Side-chain substitutions in a minibinder against an AIG2-like protein

The starting design is an 88-residue minibinder that rests two helices and its C-terminal tail against an AIG2-like family protein from Pirellulaceae. All structures and outcomes here are model predictions rather than experimental results.

Target sequence: MSTFDHFAYGSNLSTSRLRARCPSARPLGVGYVVGRQLRFHKQGVDGTGKADAFYTGEHTDILWGVIYRSALEEKPILDACESLGDGYQHATVEVRLADRVVSTFLYQAMPHRIDAALQPADWYHQHVIDGAREHALPSDYQQMIHRWGKAIYTS

Starting binder sequence: MSELKKWFEERKPGLYEEAVKEYEEYKAEMKKEGKKKKPFTLEEFVKFFKKALKSAEPLIKKGNKKLRKLILSLFRKAAATGLRNPDD

Predicted structure:
């Protein structure tokens, strides 16, 4: 059976949420991408902010996430859920694991869907928090995600 | 809507009607679950399914005859659980 890998960094960090789209999805490992930051500035269909792998090019910027492997026939569903070509686009990235680098792709926001004033919905933000905890992403990274949620509630 | 129906029928006779049947099951599932959130309209549901089929066309051309039916089933399940917020 053919498969595809992708790097999840937002709400699809939650394995149960990703499996609603890709039932065969399984995590292969925690890794990070250099030169990108997690932002909640991608305009979703509901008008709220969704996660983006915002490219900065700065060597000190780190985007943490998980490489998932899924059956290839499930990719069209994930692509449709990401509104490929309108909401998000594929971007090839080098994911750094403990002792090696893996080339895969992620979904990054289309430029026309970026709006810095957006705030994520509470339910969406919670998926990101839960997914980061599920995979034991670094504790300071989890705190950054959590504080973003508190700023959302106060702003 | 006639453009959407035409698009589907060009790929497989009766495919639009299959999508409508899946939509009716989606609506029933949303009502049974007691969900208060706004469900997709028929047009929105069918347009979203079209996106999935377009992405799958290379795989379908490689002879995976069951892929359309599989995509329909997976799409309906995703719509019922996660497609209120399809953009991640």
């Amino acid at each position: 059976m053919s498969t595809f890998d992708h790097f999840a960094y937002g709400s699809n960090l939650s394995t149960s949420r990703l499996r609603a789209r890709c039932p065969s999805a399984r995590p292969l490992g925690v890794g990070y991408v250099v030169g990108r930051q997690l932002r909640f500035h991608k305009q979703g269909v509901d008008g709220t902010g969704k996660a983006d792998a915002f490219y900065t090019g700065e060597h000190t910027d780190i985007l943490w996430g998980v490489i998932y492997r899924s059956a290839l026939e499930e990719k069209p569903i994930l692509d449709a859920c990401e509104s490929l070509g309108d909401g998000y686009q594929h971007a090839t990235v080098e994911v750094r694991l403990a002792d090696r680098v893996v080339s895969t792709f992620l979904y990054q926001a289309m430029p026309h869907r970026i709006d810095a004033a957006l705030q994520p919905a509470d339910w969406y933000h919670q998926h990101v928090i839960d997914g980061a905890r599920e995979h034991a992403l670094p504790s300071d990274y989890q705190q950054m995600i959590h504080r973003w949620g508190k700023a959302i509630y106060t702003s | 809507m006639s453009e959407l129906k035409k698009w589907f029928e060009e790929r497989k006779p009766g495919l639009y009607e299959e999508a409508v049947k899946e939509y009716e099951e989606y609506k029933a599932e949303m009502k049974k679950e007691g969900k208060k959130k706004k469900p997709f309209t028929l047009e929105e549901f069918v347009k979203f399914f079209k996106k999935a089929l377009k992405s799958a066309e290379p795989l379908i051309k490689k002879g995976n005859k069951k892929l359309r039916k599989l995509i329909l089933s997976l799409f309906r399940k995703a719509a019922a659980t996660g497609l209120r917020n399809p953009d991640d």

The binder's third and fourth helices cover a helical stretch of the target. From the third, F48, K51, S55, A56 and L59 line up along target L72, P76, D79, A80 and C81. From the fourth, L67, L70, I71, L74 and F75 meet target E73, P76 and I77. The tail ends in two acidic residues, D87 forming a salt bridge with target K42 and D88 with target R17 and R21. Each trial alters the binder and is compared with the baseline, the best design up to that point.

Trial 1 combines S55A and L74M, and predicted binding is essentially unchanged. In the third helix, alanine still packs against target P76 and D79 but lacks the hydroxyl that hydrogen-bonded to D79. In the fourth, methionine keeps the leucine's contact with target I77 and also reaches target E74. The hydrogen bond may be dispensable, or the two effects may cancel. The baseline stays.

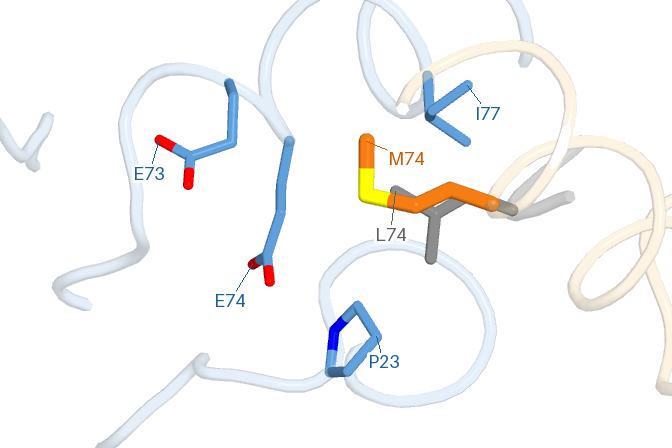
Binder substitution L74M near target E73, E74 and I77, with the old side chain gray, the new one orange and target residues blue. The close-ups each come from a single predicted structure, whose polar contacts are dashed; only those that persist from model to model count as bonds in the text.

Trial 2 makes S55G, which underperforms in silico. The serine lay against target P76 and D79; with glycine, the model cannot place the binder reliably, so no new contacts can be read. Glycine has no side chain to pack and favors helices poorly, and either could explain the loss. Serine is kept.

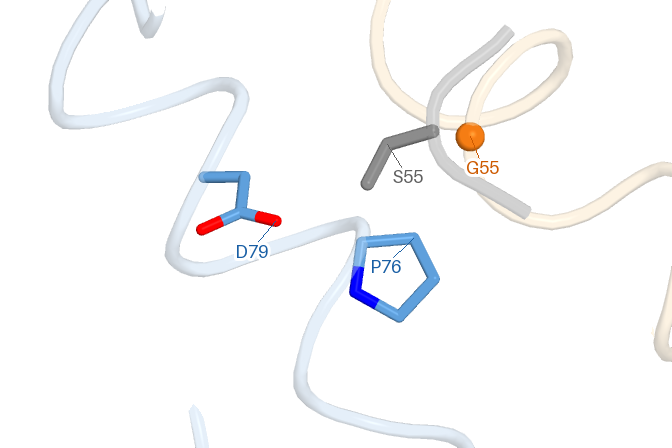
Binder substitution S55G beside target P76 and D79.

Trial 3 pairs S55P with A56E and is expected to give a weaker binder. Both original residues touch target P76, and again the variant's position on the target is uncertain. Proline tends to break a helix, while glutamate puts a charge where a methyl group met a nonpolar ring. Either could be responsible, and both are dropped.

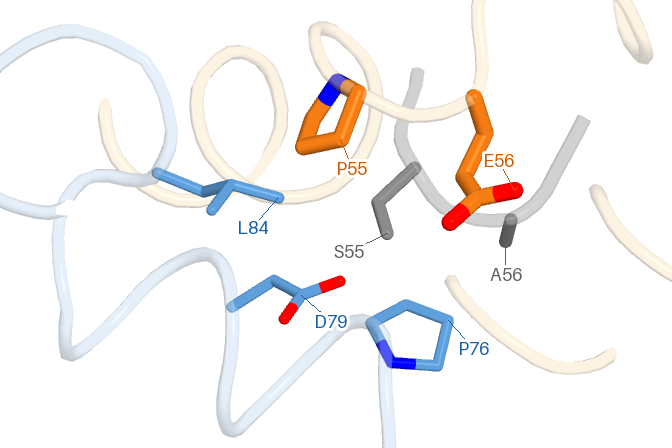
Binder substitutions S55P and A56E near target P76, D79 and L84.

In trial 4, L70K is predicted to boost binding. The leucine, in the fourth helix, packed against target E73 without answering its charge. Lysine preserves that packing and adds a salt bridge through its amino group. A plausible reading is that leucine is a poor match for this acidic spot. K70 joins the baseline.

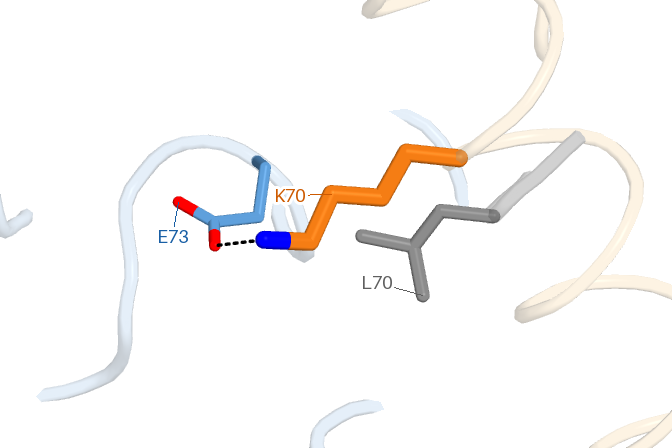
Binder substitution L70K next to target E73.

Trial 5 introduces K51E, and predicted binding is weaker. In the baseline, this third-helix lysine lies against target A80 and hydrogen-bonds to target S83. Glutamate loses the bond and only grazes A80, although binder L74 picks up a contact with target P23. The shorter, negative side chain probably suits a stretch containing target D79 and E82 less well. Lysine stays.

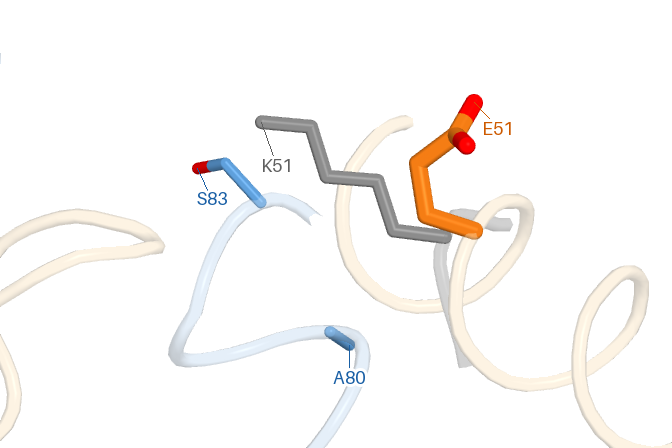
Binder substitution K51E near target A80 and S83.

With L67F and L74F together, trial 6 underperforms in silico. Both positions are in the fourth helix. F67 touches target E73 as the leucine did, while F74 stays against target E73 and E74 but loses I77. The tail also shifts: binder D87 gives up target K42, G44 and V45 for S11, and the backbone of binder N85 bonds to target R17 and R21. The rigid rings may fit less well than leucine, but their effects cannot be separated. Neither is retained.

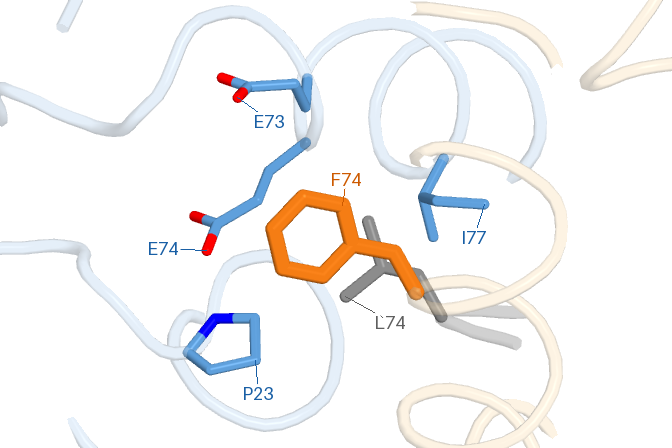
Binder substitution L74F among target P23, E73, E74 and I77.

Trial 7 makes A52V, and the result is expected to be a stronger binder. The third-helix alanine scarcely reached target P76, I77 and A80, whereas valine packs against them all. Its extra methyl groups seem to fill a nonpolar gap. Binder L59 also gains target P76, and binder P86 gains target V45. The improvement comes even though binder K51 lets go of target A80 and S83 and binder S55 loses its hydrogen bond to target D79. V52 is carried forward.

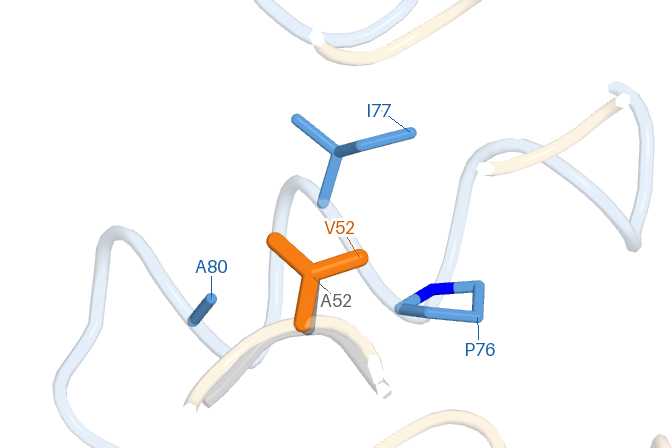
Binder substitution A52V facing target P76, I77 and A80.

In trial 8, A79P is predicted to diminish binding sharply. Neither alanine nor proline at this fourth-helix position makes lasting contact with the target. Farther along the chain, however, binder T81 loses target A20 and binder P86 loses target V45 and C81, while binder K51 recovers its earlier contacts. Proline cannot donate a backbone hydrogen bond, so it probably distorts the helix that delivers the tail. Alanine remains.

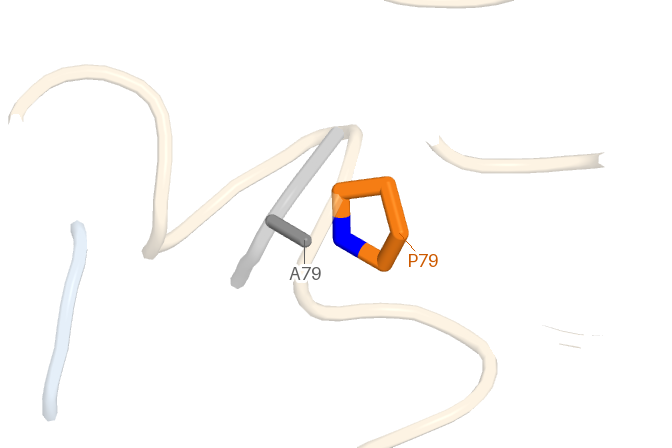
Binder substitution A79P, with no target residue near enough to be drawn.

Trial 9 tests F48K, and predicted binding is weaker. The third-helix phenylalanine covered target A80 and C81, but lysine finds no stable partner. Binder V52 also loses target A80, binder T81 loses A20 and binder P86 loses V45. New hydrogen bonds from the tail's backbone to target R17 and R21 do not compensate. These small, nonpolar target residues appear to need a hydrophobic cover, and F48 is kept.

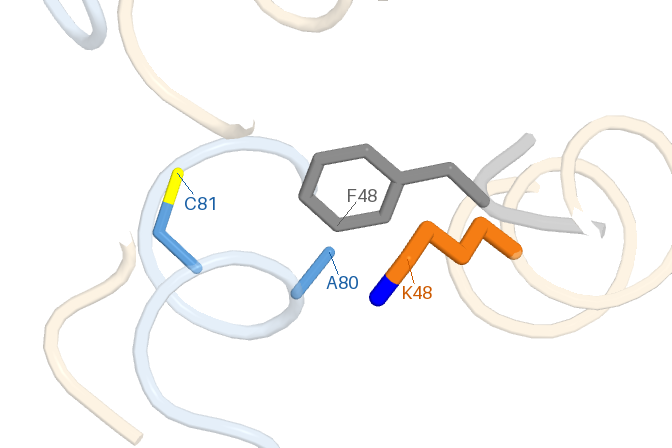
Binder substitution F48K near target A80 and C81.

Trial 10, K70V, performs about as well as the baseline in silico. Valine still packs against target E73 but cannot form the salt bridge. Elsewhere, binder K51 and S55 regain their hydrogen bonds, while other contacts lapse, including binder V52 with target P76. The salt bridge therefore seems optional, perhaps because these shifts offset its loss, and charge alone may not explain the gain in trial 4. The baseline keeps lysine.

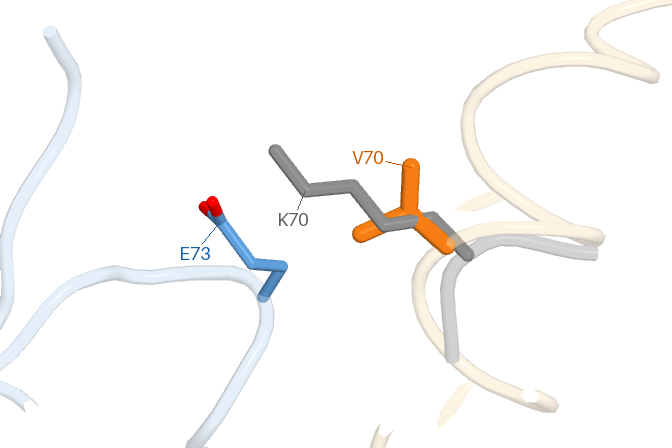
Binder substitution K70V next to target E73.

In trial 11, L59M leaves predicted binding about where it was. The third-helix leucine touches target L72 and P76, and methionine extends that contact to target E73. Both side chains are hydrophobic and similar in volume, so they probably do the same job. The added contact brings no clear benefit, and leucine stays.

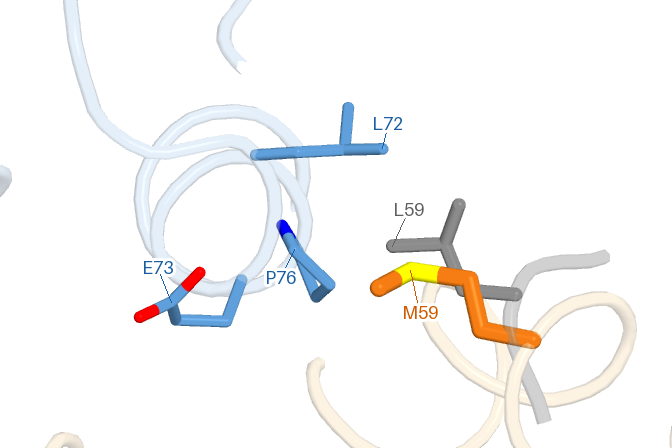
Binder substitution L59M near target L72, E73 and P76.

Trial 12 combines S55W and D87I and is expected to give a much weaker binder. In the baseline, S55 rests on target P76. D87, in the tail, forms a salt bridge with target K42, hydrogen-bonds to the backbone of target V45 and packs against target K50. The variant has no reliably modelled placement. Tryptophan may be too bulky for its site, and isoleucine cannot replace the carboxylate's polar bonds, but the blame cannot be divided. Both are discarded.

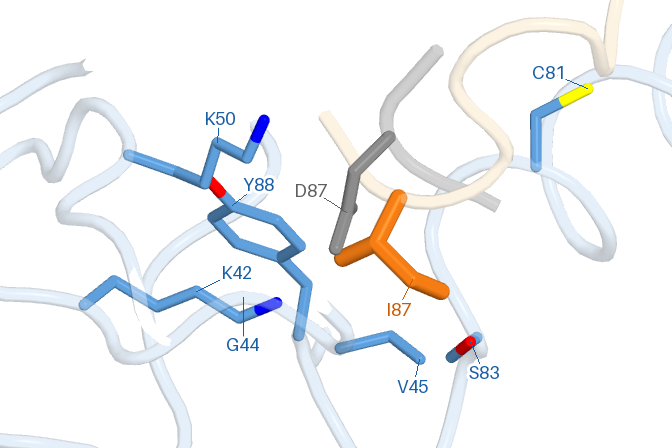
Binder substitution D87I among target K42, G44, V45, K50 and S83.

Trial 13 pairs S55A with L74Y, and it underperforms in silico. Alanine touches target P76 just as serine does. Tyrosine hydrogen-bonds to target E73 and packs against target E73 and E74, but loses I77, and binder T81 slips off target A20. Since S55A was tolerated alongside methionine in trial 1, suspicion falls on the tyrosine, though the baseline has changed since then. Like phenylalanine, it may be the wrong shape to lie against I77. Neither substitution is kept.

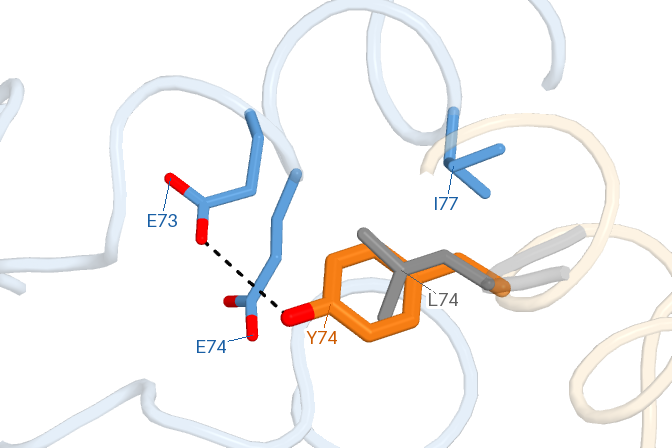
Binder substitution L74Y near target E73, E74 and I77.

Trial 14 makes T81S, with little effect on predicted binding. Threonine, at the end of the fourth helix, packs against target A20; serine, a methyl group smaller, only brushes it. This contact apparently contributes little, and the baseline is unchanged.

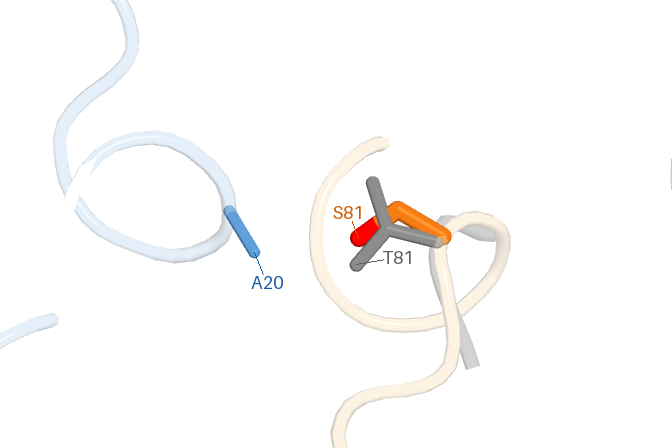
Binder substitution T81S beside target A20.

Trial 15 brings together K12F and S55N, and predicted binding is stronger. Binder position 12 lies in a loop and has no persistent target contact with either side chain. Asparagine at 55 keeps target P76 and extends the packing to target D79, while binder V52 loses target A80. A modestly larger polar residue may suit this boundary between nonpolar and acidic surface, but F12 could also act through the binder's own fold. Both enter the baseline, with the credit unassigned.

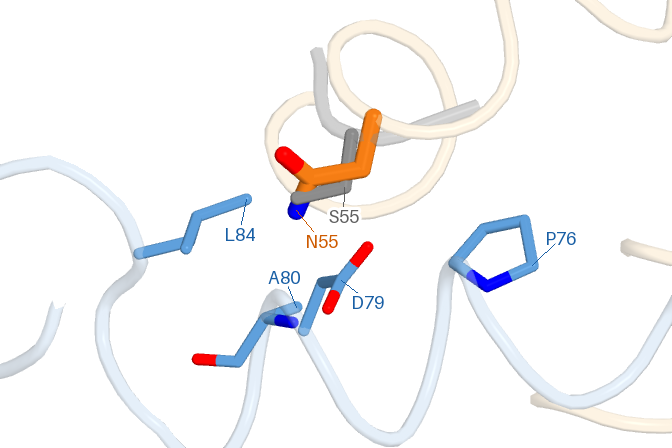
Binder substitution S55N near target P76, D79, A80 and L84.

Trial 16, with K38E and L53M, outperforms the baseline in silico. Neither binder position, 38 in a loop or 53 in the third helix, holds a target contact before or after. Binder K51 now hydrogen-bonds to target S83 and the backbone of A80, and the backbone of binder G82 bonds to target R21, while binder T81 leaves target A20. The effect is presumably indirect, and the contacts do not reveal its cause. Both substitutions are kept.

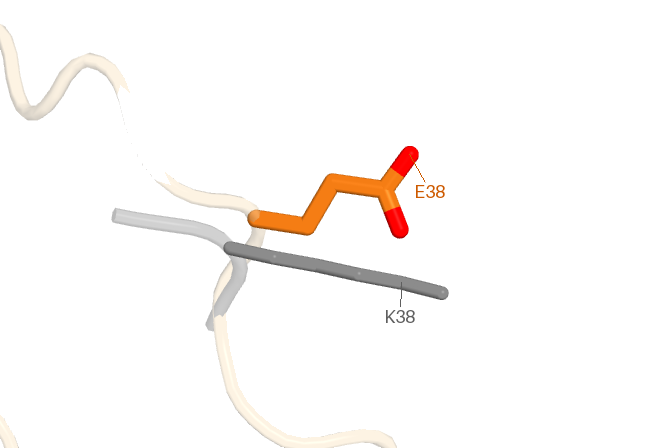
Binder substitution K38E, with no target residue near enough to be drawn.

The best design overall carries K12F, K38E, A52V, L53M, S55N and L70K. Its interface is modelled with confidence, and it is expected to be a much stronger binder than the starting design.

Final binder sequence: MSELKKWFEERFPGLYEEAVKEYEEYKAEMKKEGKKKEPFTLEEFVKFFKKVMKNAEPLIKKGNKKLRKKILSLFRKAAATGLRNPDD

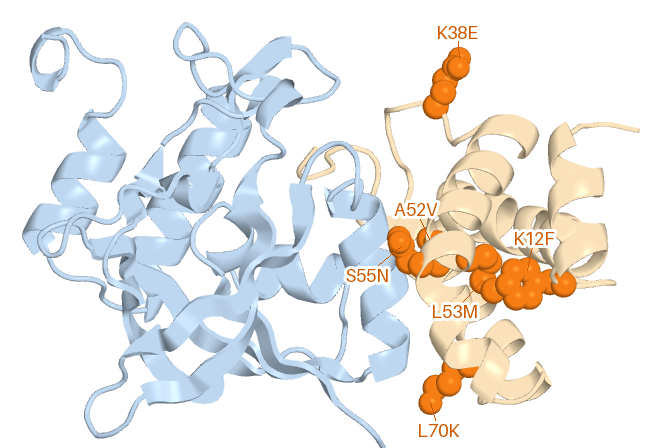
The final complex, with the target pale blue, the binder pale orange and side chains that differ from the start shown as orange spheres.

The predictions favor a binder that covers target L72, P76, I77, A80 and C81 with well-fitted hydrophobic side chains: phenylalanine at binder position 48, valine at 52, alanine at 56 and leucine or methionine at 59. Around that patch, they favor lysine over glutamate at 51 and a small or medium residue at 55, where the best design has asparagine. Opposite target E73, lysine and valine do about equally well at binder position 70.

The best design also keeps its acidic tail, though the partners shift between models. Binder D87 ends up paired with target R17 and R21, and binder D88 with target K42 and R113. The predictions argue against lysine at binder position 48, glycine at 55 and proline at 79. More tentatively, because these were tested only in pairs, they discourage aromatic rings at 67 and 74, proline or tryptophan at 55, glutamate at 56 and isoleucine at 87.